# Designing a minibinder for a Fervidicoccus DUF296 protein

The site on this DUF296 domain-containing protein from Fervidicoccus consists mostly of β-strands, where hydrophobic side chains lie among polar and charged ones. A binder has to cover the greasy surface while compensating any polar groups it cuts off from water.

Target sequence: MSSATSMKVIKIPEGSIFPHELEKKIIELGLKGGLIVGIGGFESLELGILNPKTREYVVNTYKSTENLNLEGVSIIGNYFLRSDGKVATHIHISIAVDERTVVGGHLIRGKVRPFLELFLIEVGEDVRKAFSHRDVIK

The starting binder has 65 residues, forming a short strand and two helices.

Starting sequence: MIEFSDPEIDQLVAQILAAQAEVAALSRDGGGNPERKRAVMRRTDELARELLRALRRQLERQEQH

Co-folded model of the target and the binder:
């Protein structure tokens, strides 16, 4: 018999800084590592895309207007508690920038509007081991 | 925390984590296979949508007592 799946539904409120607010919730809940899946919207969003020629991340900044919000059609990532007690997150977001165009990248930072609905699926310490290059030693 | 047993969700979680690890490895290889990386990311998006639907069904079950 497989172990039970453990999930938490989190609503990240308007005005919050993402992923900072999520990291606070992960610590408060005592979680060790797992998946992040969800949807929501942003007032502003900074995404990174690797430039394969230079091997450097290019940061693109997107801002909403009074008539068009940034709609996060896919928020997917993982989290784990690092060896130093801080939370590591690695999140990829796809956003609709108009009716036919979706862009995406690695989340650097975003300001939430009107909210995010996130599911955290707790897996445990194995996530830290699987992504150890993101732990403090590296 | 809500706990349940669902083999479909267990498999989706494992598949998504494996895909995320593959994307990380492809990124560390200097982006030498961008077509593969994009394909894995598209598959991850598809799996994530399936997972969201399954999680919403589980949430509905929990809220119905």

All structures and binding changes here are computed predictions, with nothing measured in a laboratory. Each variant is built on and compared with the reference, the best design so far, and its mutations are kept only if it does better. Mutations always refer to the binder.

## Variant 1

What does I2M+F4N do in the binder's strand?

Prediction: The modelled interface deteriorates sharply. Backbone hydrogen bonds to target Met7 and Thr5 survive, but Asn4 offers Thr5 a hydrogen bond in place of Phe4's packing. Losing the ring may be costly, though I2M could contribute.

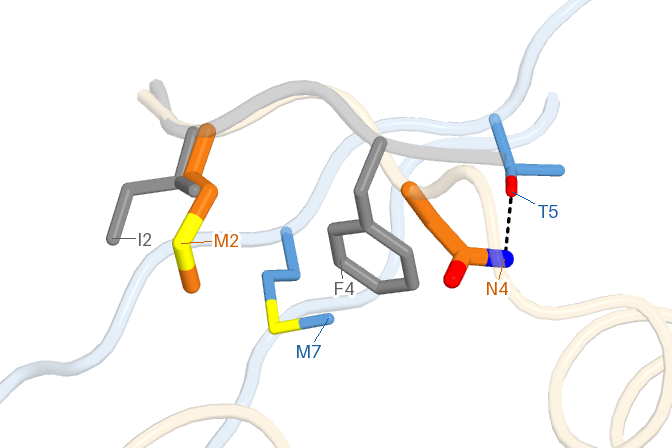
I2M+F4N beside target Thr5 and Met7, with old side chains gray, new ones orange and target residues blue. The close-ups each come from a single predicted structure, whose polar contacts are dashed; only those that persist from model to model count as bonds in the text.

## Variant 2

How does I2A+Q20K, in the strand and first helix, fare?

Prediction: It is expected to bind far worse. Binder Ala2 keeps its backbone bond to target Met7 but loses the packing. Lys20 bonds to the backbone of target His90, giving up Gln20's hydrogen bonds to Gly77 and Asn78. Either loss could be responsible.

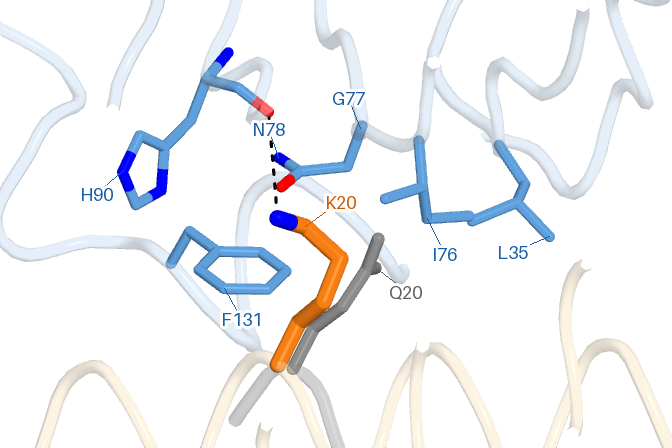
Q20K with target Gly77, Asn78, His90 and Phe131.

## Variant 3

What follows from V13Y+I16M in the first helix?

Prediction: The modelled interface becomes much poorer. Tyr13 reaches beyond target Leu35 to Val37 and Ile76, while Met16 trades target Leu35 for Ser74. The binder also sits differently, suggesting that the new side chains do not fit the original arrangement.

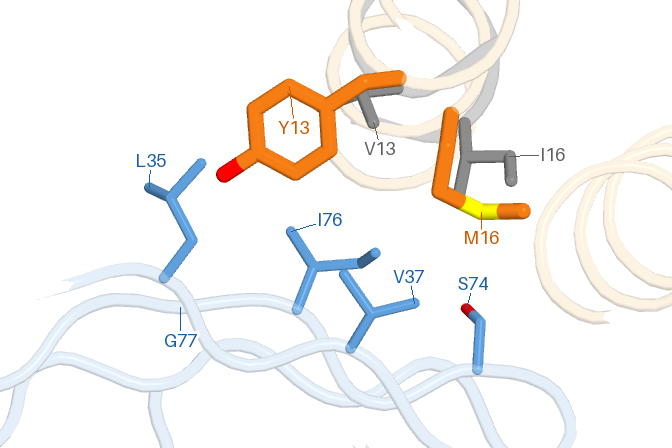
V13Y+I16M near target Leu35, Val37, Ser74 and Ile76, with the old binder superimposed on the new pose.

## Variant 4

How does the strand respond to E3T+F4S?

Prediction: Computed binding is far worse. Thr3 still rests against target Ser6, but Ser4 retains only the backbone bond, losing Phe4's packing on target Thr5 and Met7. This again points to the ring, without isolating it.

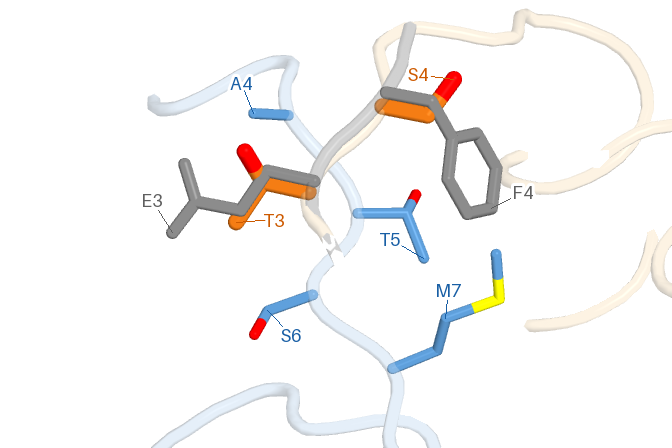
E3T+F4S alongside target Thr5, Ser6 and Met7.

## Variant 5

What about M1V+Q58Y, at the N-terminus and in the second helix?

Prediction: The modelled interface deteriorates. Binder Met1 lies against target Ser6, Met7, Lys8 and Leu31, a patch the shorter valine only grazes. Tyr58 gains packing on target Met7, while binder Asp10 loses its hydrogen bond to target Thr5.

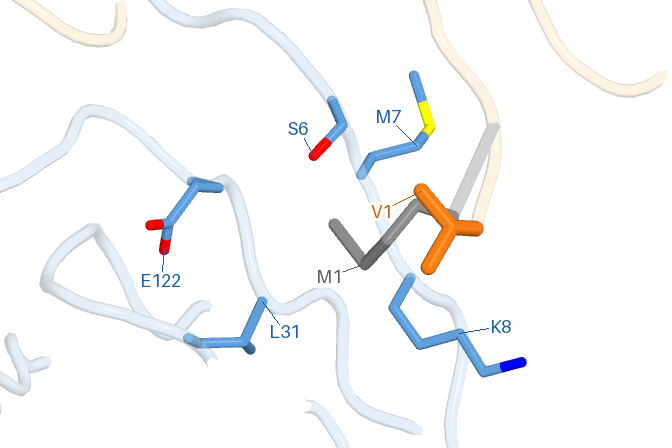
M1V among target Ser6, Met7, Lys8 and Leu31.

## Variant 6

What happens with D10Q+L59F, one mutation in each helix?

Prediction: This variant is predicted to bind far worse. In the reference, Asp10 hydrogen-bonds to target Thr5, and Leu59 meets target Val9 and Phe119. The variant cannot be placed reliably, so its contacts offer no explanation.

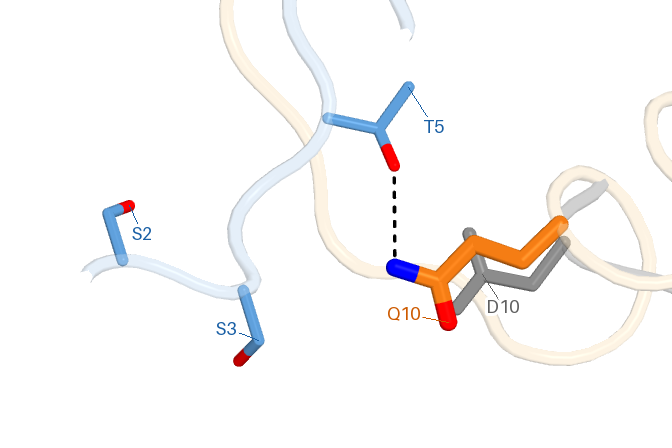
D10Q near target Ser2, Ser3 and Thr5.

## Variant 7

How does E3W+A24P, in the strand and first helix, compare?

Prediction: A large deterioration appears in the model. Trp3 keeps contact with target Ser6 and Pro24 settles against target His133, but binder Arg28 and Gly30 lose their hydrogen bonds to target His133 and Arg55. Proline lacks a backbone NH and may distort this helix.

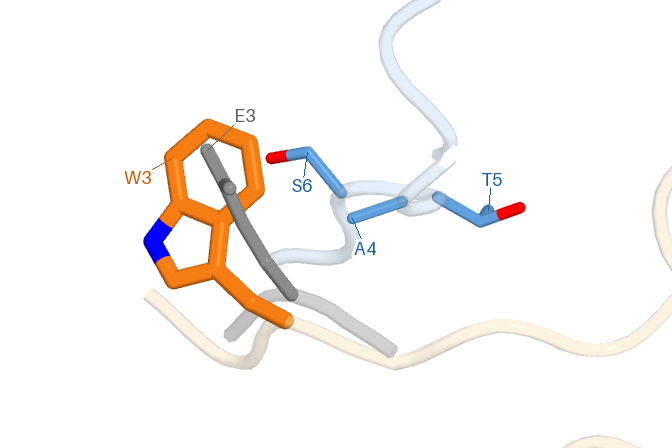
E3W next to target Ala4, Thr5 and Ser6.

## Variant 8

What is the effect of F4W+L59Q in the strand and second helix?

Prediction: Expected binding is much worse, and no dependable pose emerges. Tryptophan may be too bulky for Phe4's place on target Thr5 and Met7, or glutamine too polar for Leu59's place on target Val9 and Phe119.

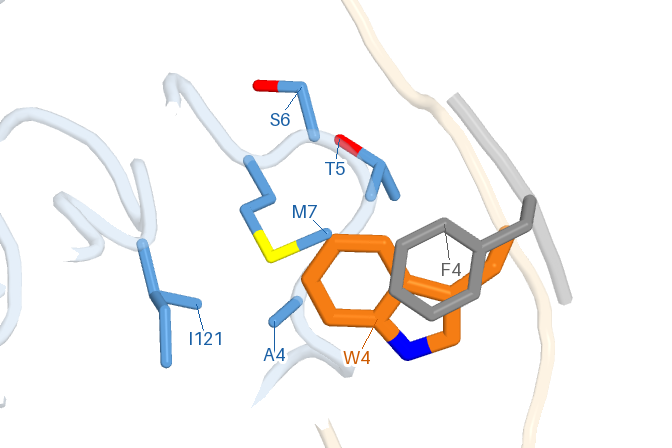
F4W with target Thr5, Met7 and Ile121.

## Variant 9

What does G30P+P34M do in the connecting loop and second helix?

Prediction: The modelled interface improves, and this variant becomes the reference. Pro30 only brushes target Arg55, losing Gly30's backbone hydrogen bond, and binder position 34 has no lasting target contact before or after. The contacts do not explain the gain; a better-shaped turn between the helices is one possibility.

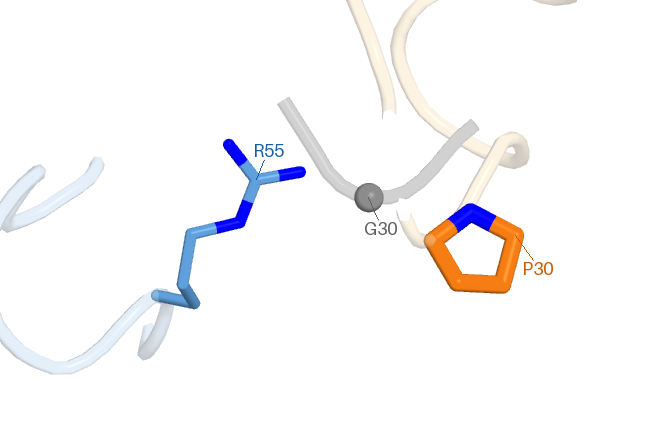
G30P beside target Arg55.

## Variant 10

How does S27E+T44I, one mutation in each helix, fare?

Prediction: It is predicted to bind better, and both mutations join G30P+P34M in the reference. Ser27 has no stable partner, whereas the longer Glu27 hydrogen-bonds to target Tyr57. Ile44 packs against target Ile76, which Thr44 hardly reaches. Either gain could outweigh the losses, which include binder Arg28's hydrogen bond to target His133.

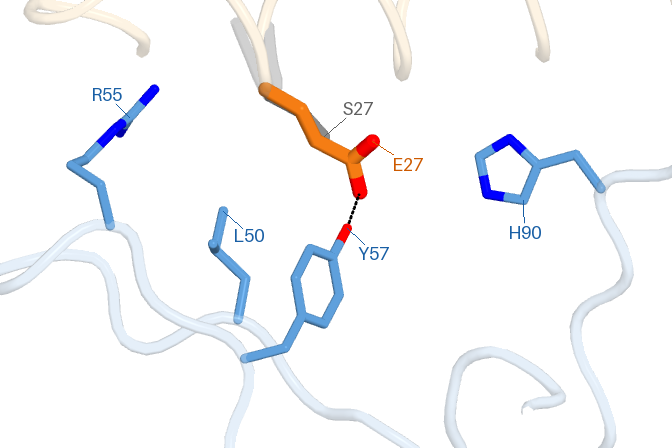
S27E near target Leu50, Arg55, Tyr57 and His90.

## Variant 11

What comes of A24D+D45T in the first and second helices?

Prediction: The modelled interface holds about level, so the reference stands. Asp24 keeps Ala24's contact with target Phe131, adding hydrogen bonds to His90 and His133 and a salt bridge to Arg134. Binder position 45 remains marginal. The cost of stripping water from aspartate may cancel the new bonds.

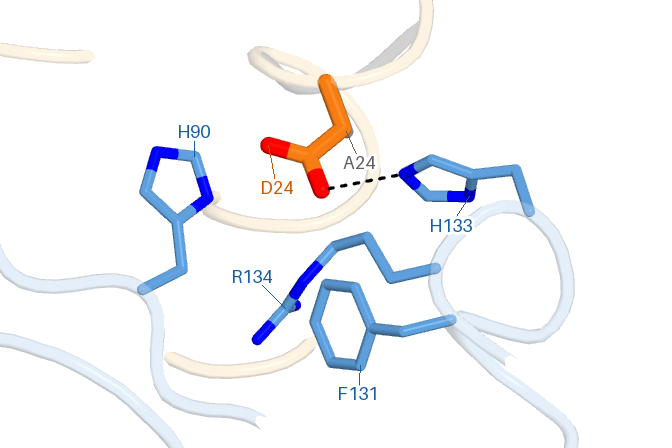
A24D among target His90, Phe131, His133 and Arg134.

## Variant 12

How does M1Q+A48I, at the N-terminus and in the second helix, compare?

Prediction: The computed interface deteriorates severely. Gln1 hydrogen-bonds to target Ser6 and Lys8 but abandons Met7 and Leu31. Ile48 adds target Val37 to its Ile76 contact, while binder Ile44 and Leu51 lose their hold on that same patch. Lost terminal packing and crowding are both plausible causes.

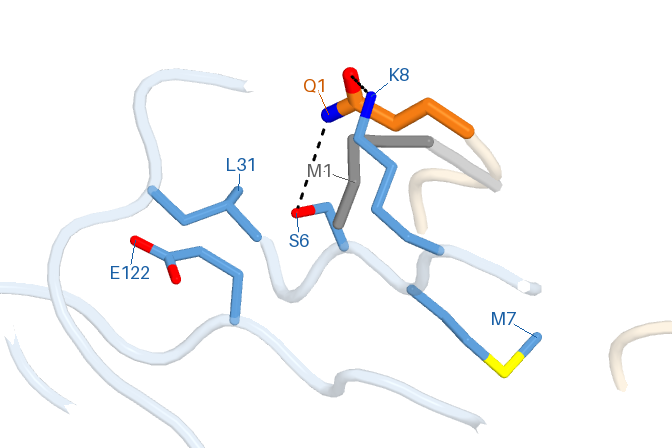
M1Q with target Ser6, Met7, Lys8 and Leu31.

## Variant 13

What happens with A24D+L59Y across the two helices?

Prediction: Modelled binding is essentially unchanged, and neither mutation is kept. Asp24 makes the same polar bonds as in variant 11. Tyr59 stays on target Met7 and Val9 but leaves Phe119, so an aromatic ring seems tolerable here, at least alongside A24D.

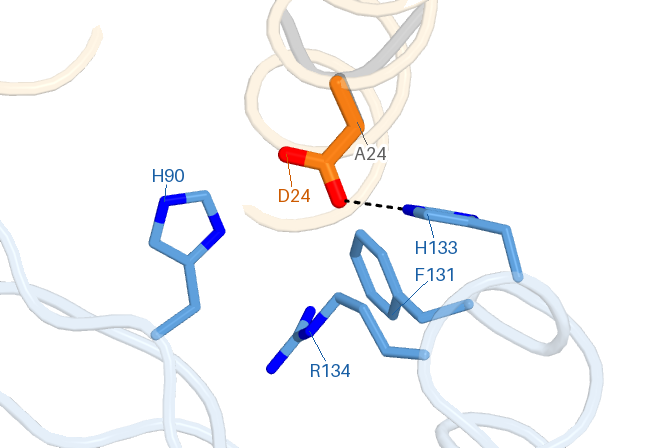
A24D beside target His90, Phe131, His133 and Arg134.

## Variant 14

What does L55F+R56Y do in the second helix?

Prediction: The design is expected to bind far worse. Phe55 adds target Met7 to its Phe119 and Ile121 contacts. Tyr56 still meets target Phe119 but, being uncharged, cannot replace Arg56's salt bridge to target Glu117. That loss may matter, as may the extra bulk.

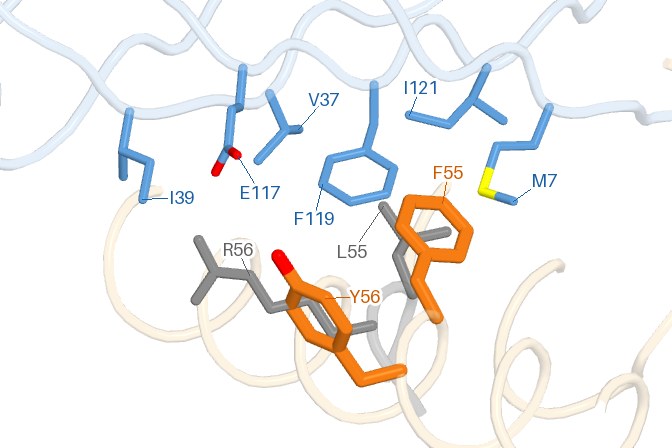
L55F+R56Y near target Met7, Glu117, Phe119 and Ile121.

## Variant 15

What follows from V13T+L52I, one mutation in each helix?

Prediction: Computed binding barely shifts, leaving the reference in place. Thr13, shaped much like valine, stays against target Leu35. Ile52 keeps target Val37 and Gly38 but loses Phe119. Preserving size probably limits the disturbance.

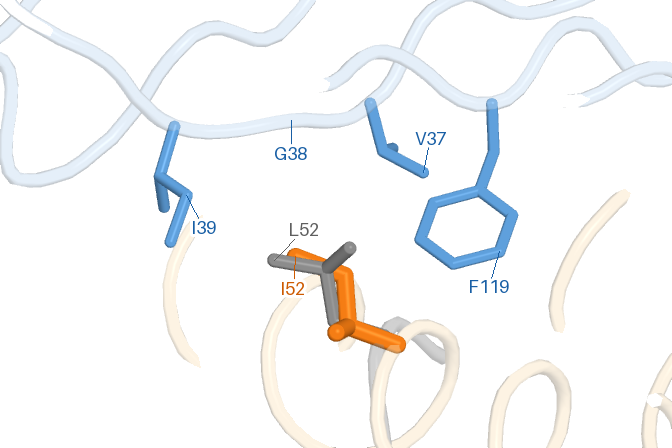
L52I with target Val37, Gly38 and Phe119.

## Variant 16

How does A21G+L55V, in the first and second helices, fare?

Prediction: The modelled interface deteriorates greatly. Gly21 loses most of Ala21's contact with target Phe131, and Val55 trades target Ile121 for Met7. Both new residues also favor helices less than those they replace, which may contribute.

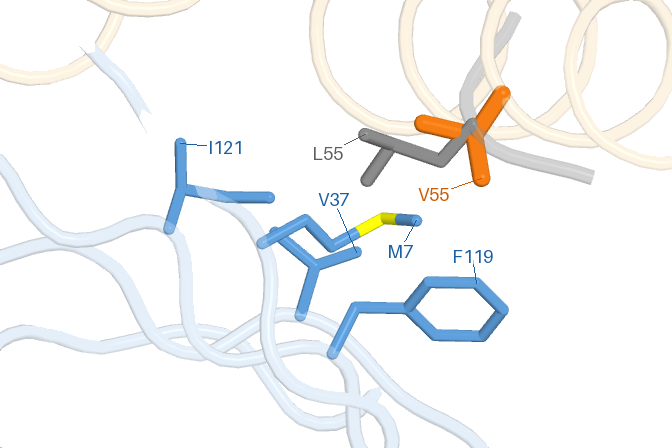
L55V among target Met7, Val37, Phe119 and Ile121.

## What this target wants from a binder

The best design is variant 10, carrying S27E+G30P+P34M+T44I. It is predicted to bind better than the start, and its interface is modelled with confidence.

Final sequence: MIEFSDPEIDQLVAQILAAQAEVAALERDPGGNMERKRAVMRRIDELARELLRALRRQLERQEQH

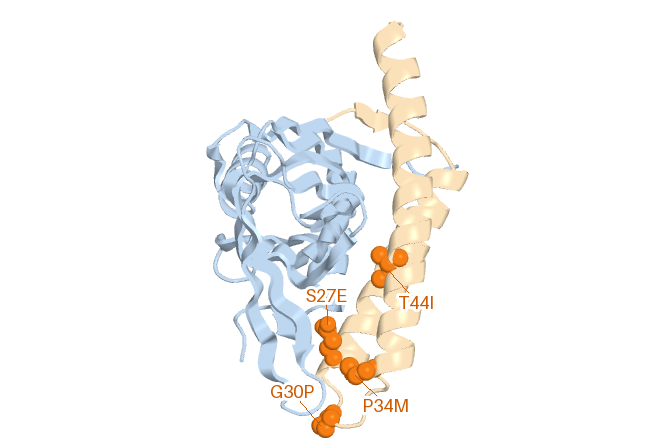
The final complex, with the target pale blue, the binder pale orange and side chains changed from the start as orange spheres.

The predictions favor a binder strand that pairs its backbone with target Thr5 and Met7, supported by hydrophobic binder residues Met1, Ile2 and Phe4. Backbone pairing alone appears insufficient.

Along the helices, they favor nonpolar side chains of fitting size. Binder Val13, Ile16 and Leu17 cover target Leu35, while Ile44 and Ala48 cover target Ile76. Binder leucines 51, 52, 55 and 59 span target Val9, Val37, Phe119 and Ile121, and binder Ala21 meets target Phe131.

Polar binder residues complete the favored interface: Asp10 bonds to target Ser3 and Thr5, Gln20 to target Gly77 and Asn78, Glu27 to target Tyr57, and Arg56 to target Glu117. Around the binder's turn, Pro30 and Met34 are favored together.

The predictions argue against replacing binder Met1 or Phe4, enlarging positions 13 or 48, resizing Leu55, removing Arg56's charge, or putting proline or glycine within the first helix. Extra polar bonds, as with Asp24, need not bring a gain. Because every variant pairs two mutations, these single-position preferences remain inferences.